# Side-chain replacements in a minibinder against a RelE/ParE family toxin

The binder covers a mostly helical surface of its target, a type II toxin-antitoxin system RelE/ParE family toxin from Rhizobiaceae. Nonpolar side chains lie among charged ones here, with strand and loop residues completing the site.

Target sequence: MQIYKTKIFARFVRRENVSDANLVEATYRANQGLIDADLGGGLIKQRVARPGQGRSGGYRTILLFRAGDIAIFLAGFAKSERENITDDDLEDLKTIAKQWLTDPKRIEKDLAAGILNEVQNDNED

Starting minibinder, 63 residues: GKEERMRQVKEALVFYRRRLQEAIAAGDTEGASLASDKLVDTLSGGFDYEEYMADVEQAEKEQ

Co-folded model of the target and the binder:
């Protein structure tokens, strides 16, 4: 399974000290059908564990997700931040996601340009 | 204040959404990627007013 993150999401996880392993774990839960919400258009809400934080909760994220195939982390929100995206904002995210879902060469180009970064999946693949 | 920043964010979302749609219609995949990046940043609290204004100025020059 291929796991990516946007450049902006990479900034979020660096700031919040969230590891690639945390992202991989969240994706594996999604593969088992354990997701916070299905937003449509290939988008889901998913919590990502906080490193070094007991069981106090995780970061809410929005990602493009297709089980067994691909995950692309788009946006993350710290617990102190409001996750109030409008219907228009969600439609924007769906438009963005559609470009990656319909054109595999687009993912390759965005990786080469640094717009997407690979999430390291140490377990395999 | 917060109300002014919210207005600026909404204005920027409209602008970057339009840029994305224009790039898609033109088959401009690089432009679509750049507009998408700015949209996601603006949505996720990474909005930078100076950067937005520079992008508006650049778009006006391109006509």
């Amino acid at each position: 399974m291929q796991i990516y993150k946007t450049k902006i999401f990479a900034r979020f996880v660096r700031r919040e000290n969230v590891s690639d392993a945390n992202l991989v774990e969240a994706t594996y839960r999604a593969n088992q059908g354990l997701i916070d919400a299905d937003l449509g258009g290939g988008l889901i809400k998913q919590r990502v564990a906080r490193p070094g934080q007991g069981r106090s909760g995780g970061y809410r994220t929005i990602l493009l997700f297709r089980a067994g195939d691909i995950a692309i982390f788009l946006a993350g929100f710290a617990k102190s931040e409001r996750e109030n995206i409008t219907d228009d904002d969600l439609e924007d995210l769906k438009t963005i996601a559609k470009q990656w879902l319909t054109d595999p060469k687009r993912i390759e180009k965005d990786l080469a340009a640094g717009i997407l970064n690979e999430v390291q999946n140490d377990n395999e693949d | 204040g917060k109300e002014e920043r919210m207005r600026q964010v909404k204005e920027a979302l409209v602008f970057y959404r339009r840029r994305l749609q224009e790039a898609i219609a033109a088959g401009d995949t690089e432009g679509a990627s750049l507009a998408s990046d700015k949209l996601v940043d603006t949505l996720s609290g990474g909005f930078d007013y100076e950067e937005y204004m520079a992008d508006v100025e650049q778009a006006e020059k391109e006509q």

The target's nonpolar residues include Ile8, Leu93, Ile96 and Trp100, while its Asp89, Asp92, Asp110, Lys7 and Arg106 supply charge. The binder meets this surface with helices 1 and 2.

All structures here are predicted, and every outcome is computed from them rather than measured. Each mutant is compared with the parent, meaning the best design so far.

## Aspartate 37 to histidine

What happens when histidine replaces this acidic residue on the binder's helix 2?

Result: The mutant ranks worse. In the parent, Asp37 forms a salt bridge with the target's Lys7. Histidine has no negative charge to offer, which probably explains the loss, although the mutant cannot be placed reliably on the target.

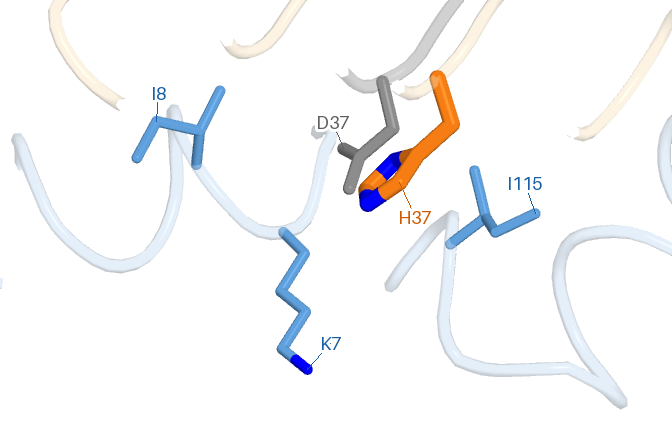
Aspartate 37 to histidine, with the old side chain in gray, the new one in orange and target Lys7, Ile8 and Ile115 in blue. These views use one predicted model apiece and draw its polar contacts as dashes; the description keeps to bonds found in a majority of the models.

## Serine 36 to isoleucine, lysine 38 to methionine, serine 44 to alanine

Does helix 2 benefit when three polar side chains become nonpolar?

Result: This combination is predicted to bind far worse. The parent's Ser36 rests against target Ile96, its Ser44 grazes target Ile8, Ala75 and Phe77, and its Lys38 has no consistent partner. Isoleucine may crowd position 36, but with simultaneous replacements and no dependable model of the complex, the cause stays open.

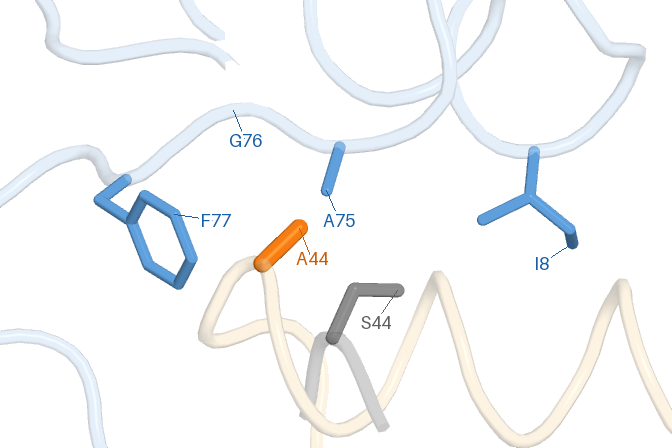
Serine 44 to alanine, beside target Ile8, Ala75, Gly76 and Phe77.

## Leucine 13 to phenylalanine, leucine 20 to phenylalanine, alanine 32 to serine

How does the binder fare with two new aromatic rings on helix 1 and an added hydroxyl on helix 2?

Result: It underperforms badly in silico, and its placement becomes uncertain. In the parent, Leu20 lies against target Thr95, while Leu13 and Ala32 only brush target Asp89 and Arg106, respectively. Rigid rings might fit less easily than leucines, though the serine could also contribute.

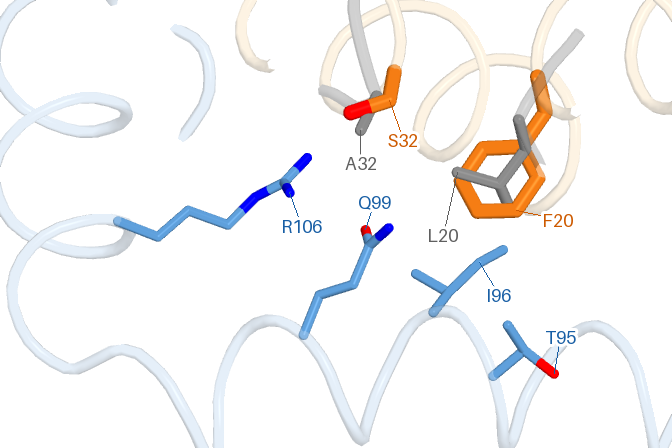
Leucine 20 to phenylalanine and alanine 32 to serine, with target Thr95, Ile96, Gln99 and Arg106.

## Leucine 43 to isoleucine

Does it matter where this helix 2 side chain branches?

Result: The modelled interface improves greatly, and the mutant becomes the parent. Both side chains sit against the target's Asp89 and Leu93, so the contacts alone do not explain the gain. Isoleucine has the same size but branches nearer the backbone, a shape that may fit this spot more closely.

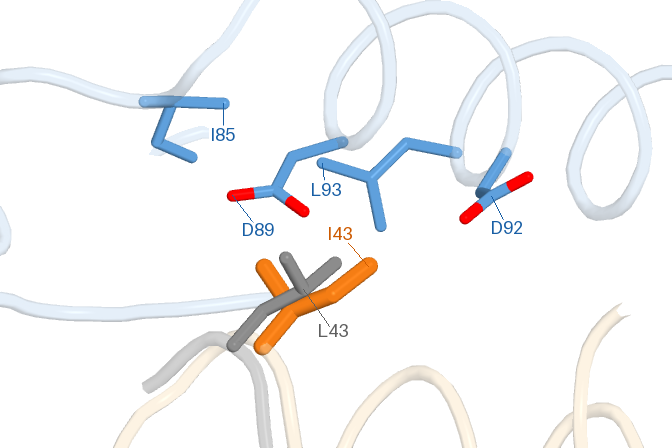
Leucine 43 to isoleucine, among target Ile85, Asp89, Asp92 and Leu93.

## Isoleucine 43 to histidine

Would a polar ring suit the same position?

Result: Histidine ranks far worse, so Ile43 stays. No trustworthy bound arrangement emerges. A flat, polar ring is presumably a poor substitute for the hydrocarbon that meets target Leu93, even with target Asp89 nearby as a possible hydrogen-bond partner.

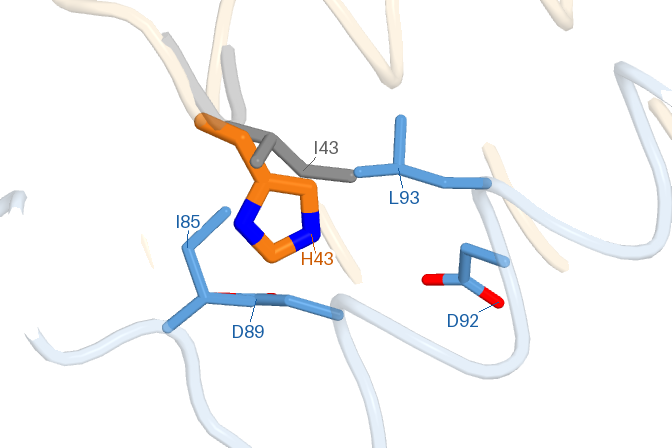
Isoleucine 43 to histidine, overlaid on the parent's pose with target Ile85, Asp89, Asp92 and Leu93.

## Arginine 17 to tyrosine, threonine 29 to aspartate, alanine 32 to aspartate

What follows when helix 1 gives up a positive charge and helix 2 takes on two negative ones?

Result: Predicted binding is much worse. The parent's Arg17 makes a salt bridge with target Asp92, which tyrosine cannot reproduce. Binder Thr29 and Ala32 both skim target Arg106, and Thr29 also lies near target Asp103 and Lys109. The missing bridge is a plausible cause, but it is not isolated here, and the new contacts are unclear.

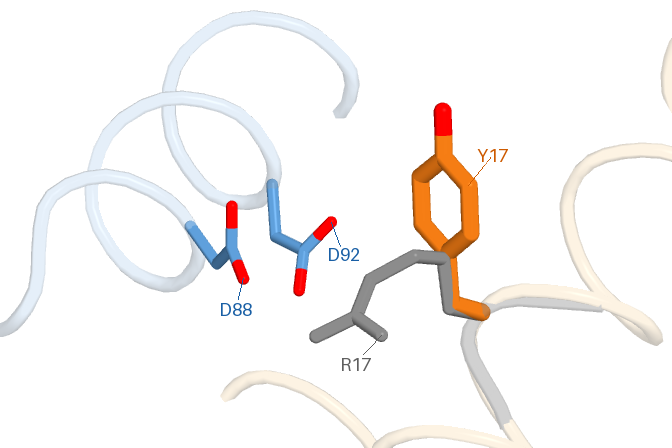
Arginine 17 to tyrosine, superimposed on the parent's pose beside target Asp88 and Asp92.

## Threonine 29 to glutamate, leucine 39 to tryptophan, valine 40 to isoleucine

How does the interface respond to three larger side chains along helix 2?

Result: The modelled interface deteriorates sharply, leaving the binder without a well-defined position. The parent's Leu39 nestles against target Asp92 and Ile96, whereas its Thr29 and Val40 make only glancing contacts. Tryptophan may be too bulky for the leucine's place, but this mutant cannot settle the effect of any single replacement.

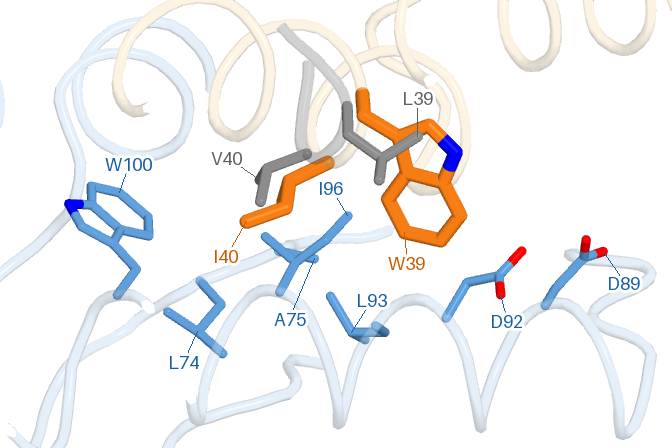
Valine 40 to isoleucine and leucine 39 to tryptophan, with target residues including Asp92, Leu93, Ile96 and Trp100.

## Serine 36 to leucine

Is a larger, nonpolar side chain useful here when the rest of helix 2 is unchanged?

Result: The mutant ranks far worse and yields no convincing complex. Binder Ser36 already touches target Ile96, so there may be little room for more atoms. A hydrophobic neighbour suits leucine only if leucine has space to fit.

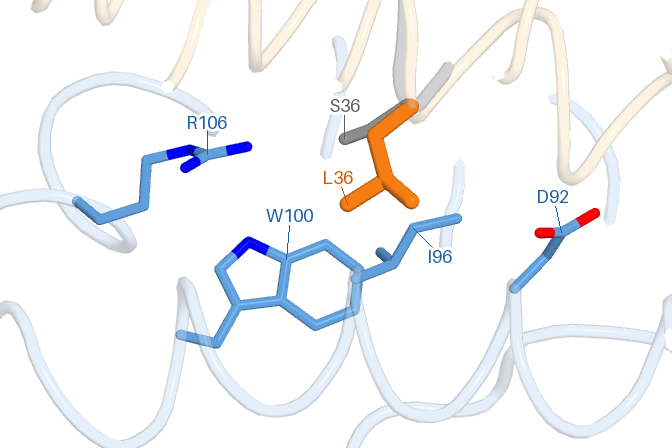
Serine 36 to leucine, overlaid on the parent's pose with target Asp92, Ile96, Trp100 and Arg106.

## Glycine 31 to isoleucine

What does a branched side chain do where helix 2 has a glycine?

Result: The mutant outperforms the parent in silico, and Ile31 is carried forward alongside Ile43. Neither glycine nor isoleucine keeps contact with the target, so the interface offers no direct explanation. Glycine makes helices flexible, and replacing it may steady the binder's own fold.

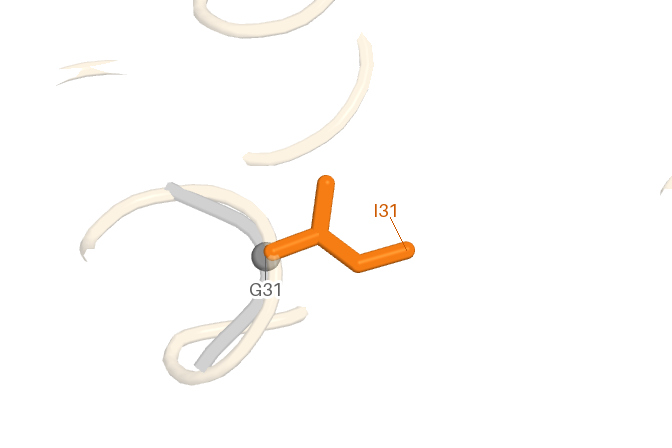
Glycine 31 to isoleucine, with no target residue near enough to be drawn.

## Arginine 17 to methionine

Can a long, uncharged side chain stand in for arginine on helix 1?

Result: The mutant is predicted to bind far worse. Binder Arg17 both leans on target Asp92 and pairs with its charge. Methionine could supply some packing but no salt bridge, which suggests that the charge matters, although the mutant's geometry is too uncertain to confirm this.

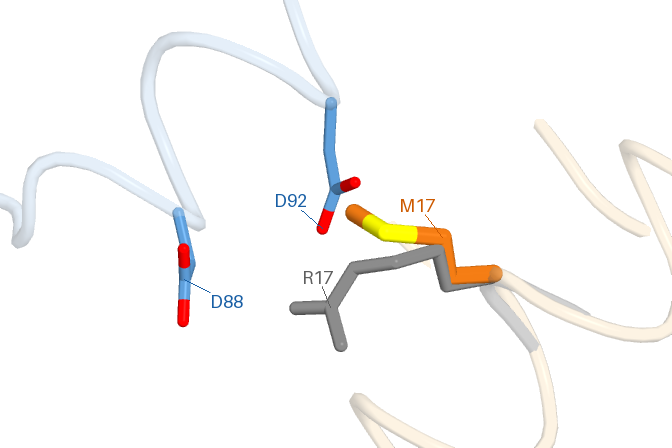
Arginine 17 to methionine, set onto the parent's pose near target Asp88 and Asp92.

## Isoleucine 24 to valine, serine 36 to glutamate, aspartate 41 to tyrosine

What is the net effect of a shorter side chain on helix 1 with a new acid and a new ring on helix 2?

Result: The design ranks much worse. Binder Val24 loses the contact that isoleucine makes with target Gln99. Binder Glu36 still meets target Ile96 but lacks the hydrogen bond to target Arg106 that serine makes in this parent. Binder Tyr41 lies against target Ile8 and Arg11 and hydrogen-bonds to the latter, where aspartate only grazes target Lys7 and Ile8.

Elsewhere, binder Met6 and Asp37 gain contacts with target Arg82 and Ile8, respectively, and binder Arg17 gains a salt bridge to target Asp89. However, binder Thr29 and Glu30 lose their polar links to target Lys109, and binder Ser33 loses its hydrogen bond to target Asp110. The binder seems to shift, with the new contacts failing to repay the lost ones.

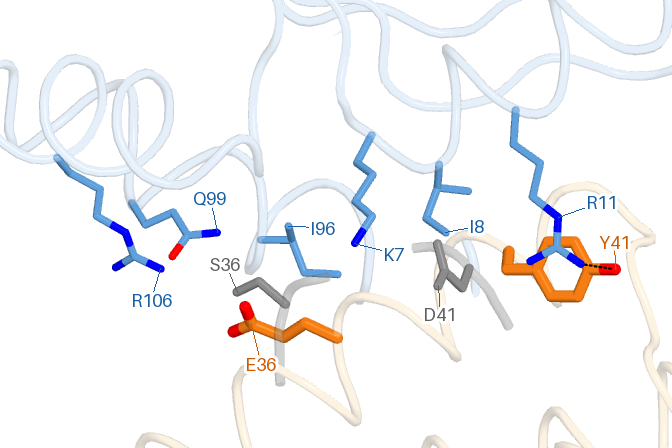
Serine 36 to glutamate and aspartate 41 to tyrosine, with target Lys7, Ile8, Arg11, Ile96, Gln99 and Arg106.

## Valine 40 to isoleucine, serine 44 to alanine, glutamate 60 to lysine

How do two modest increases in hydrophobicity on helix 2 combine with a charge reversal on helix 3?

Result: The modelled interface improves, and all three replacements enter the parent. Where binder Val40 contacts target Ile96, isoleucine also reaches target Thr6 and Trp100. Binder Ala44 keeps serine's contact with target Ile8, position 60 has no lasting target contact either way, and binder Leu20 now meets target Ile96. Fuller packing at position 40 is a reasonable explanation, but the gain belongs to the set.

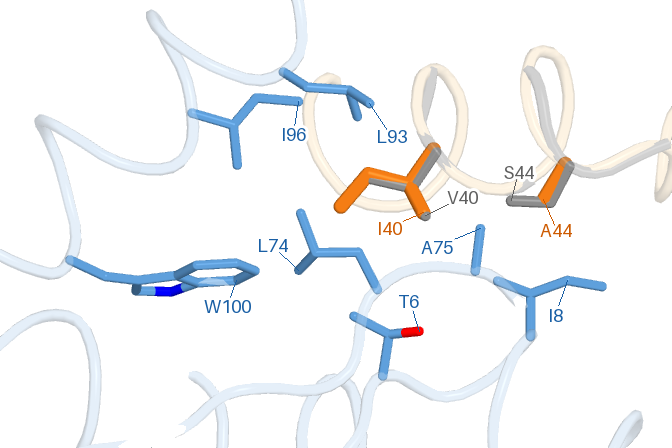
Valine 40 to isoleucine and serine 44 to alanine, with target residues including Thr6, Ile8, Ile96 and Trp100.

## Aspartate 41 to proline

How does proline's compact, nonpolar ring fare at this point in helix 2?

Result: It underperforms in silico. Proline sits against target Ile8, which aspartate only brushes. However, proline lacks the backbone amide hydrogen that helices use for bonding, so the cost to the helix may outweigh the closer contact.

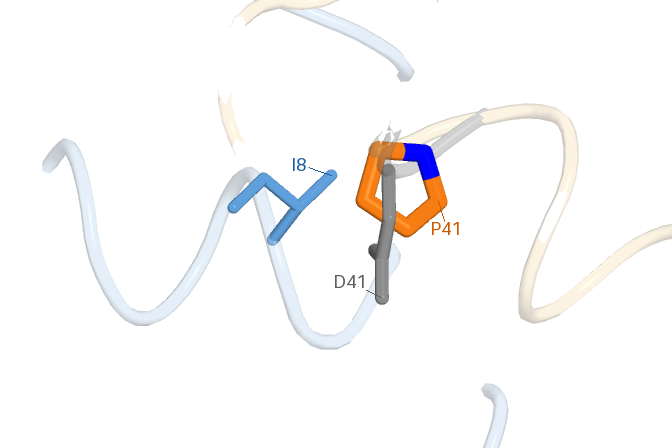
Aspartate 41 to proline, next to target Ile8.

## Arginine 17 to tyrosine

Does tyrosine behave differently on helix 1 when it is the only replacement in the current parent?

Result: This mutant also ranks far worse, with no reliable placement. Tyrosine can donate a hydrogen bond but cannot replace the salt bridge to target Asp92. Together with methionine, it points to a need for arginine's charge or reach.

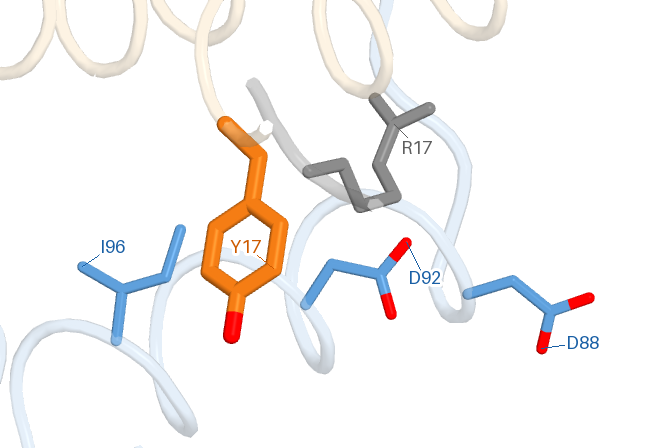
Arginine 17 to tyrosine, with target Asp88, Asp92 and Ile96.

## Isoleucine 40 to aspartate

What happens when this helix 2 position carries a short, acidic side chain?

Result: Binding is expected to be much worse, and the bound structure is left in doubt. The parent's Ile40 fits against target Thr6, Ile96 and Trp100. Aspartate would probably sacrifice that packing and shed water to enter a largely nonpolar patch.

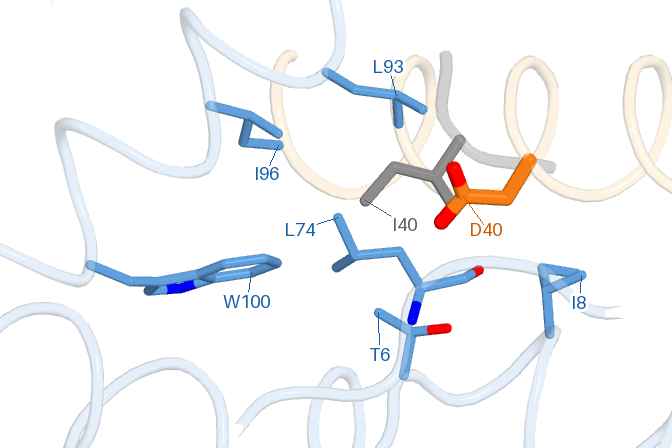
Isoleucine 40 to aspartate, among target Thr6, Ile8, Leu74, Leu93, Ile96 and Trp100.

## Leucine 39 to asparagine

Can an amide of roughly similar shape take leucine's place on helix 2?

Result: The modelled interface deteriorates greatly, and the new contacts cannot be read with confidence. Binder Leu39 lies against target Asp92 and Ile96. Asparagine might hydrogen-bond to the aspartate, but nonpolar contact with the isoleucine appears to matter more.

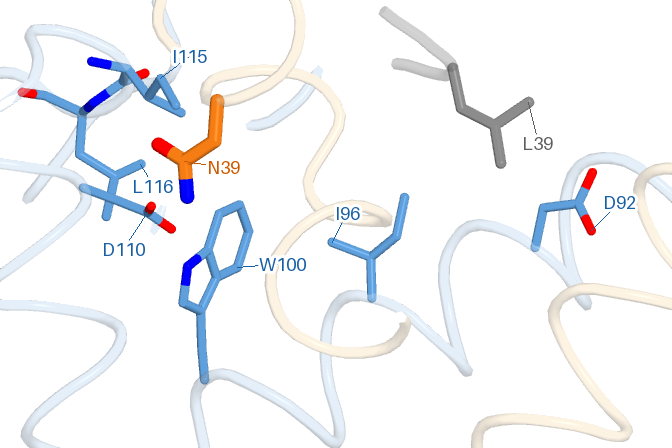
Leucine 39 to asparagine, overlaid on the parent's pose with target residues including Asp92, Ile96 and Trp100.

## What this target wants from a binder

The best design ranks far better than the start. It carries glycine 31 to isoleucine, valine 40 to isoleucine, leucine 43 to isoleucine, serine 44 to alanine and glutamate 60 to lysine.

Final sequence: GKEERMRQVKEALVFYRRRLQEAIAAGDTEIASLASDKLIDTIAGGFDYEEYMADVEQAKKEQ

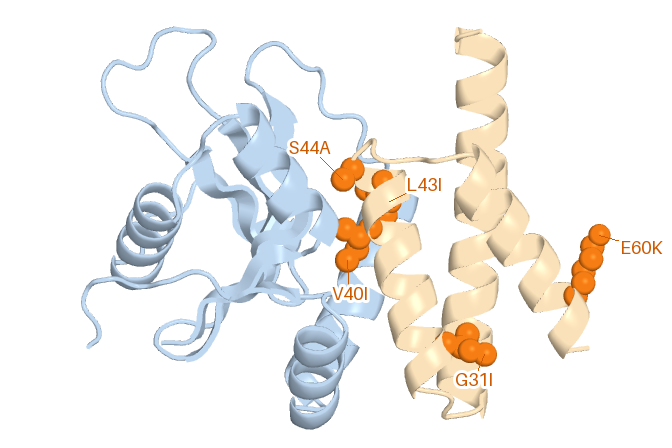
The whole final complex, with the target in pale blue, the binder in pale orange and side chains that differ from the start as orange spheres.

The predictions favor medium-sized aliphatic side chains along the binder's helix 2: Leu39 against target Asp92 and Ile96, Ile40 against target Thr6, Ile96 and Trp100, and Ile43 against target Asp89 and Leu93. Binder Leu20, Ile24 and Ala44 extend the packing to target Ile96, Gln99 and Ile8, respectively, though none is tested alone.

Around this core, the predictions favor matched charges, with binder Arg17 facing target Asp92 and binder Asp37 facing target Lys7. Small residues complete the site. Binder Ser33, Ser36 and the backbone of Ala32 hydrogen-bond to target Arg106, and Ser33 also reaches target Asp110. Away from the contacts, isoleucine is preferred to glycine at binder position 31.

On the same computed evidence, a binder should avoid uncharged replacements at positions 17 and 37, bulk at 36, polar side chains at 39, 40 and 43, and proline at 41.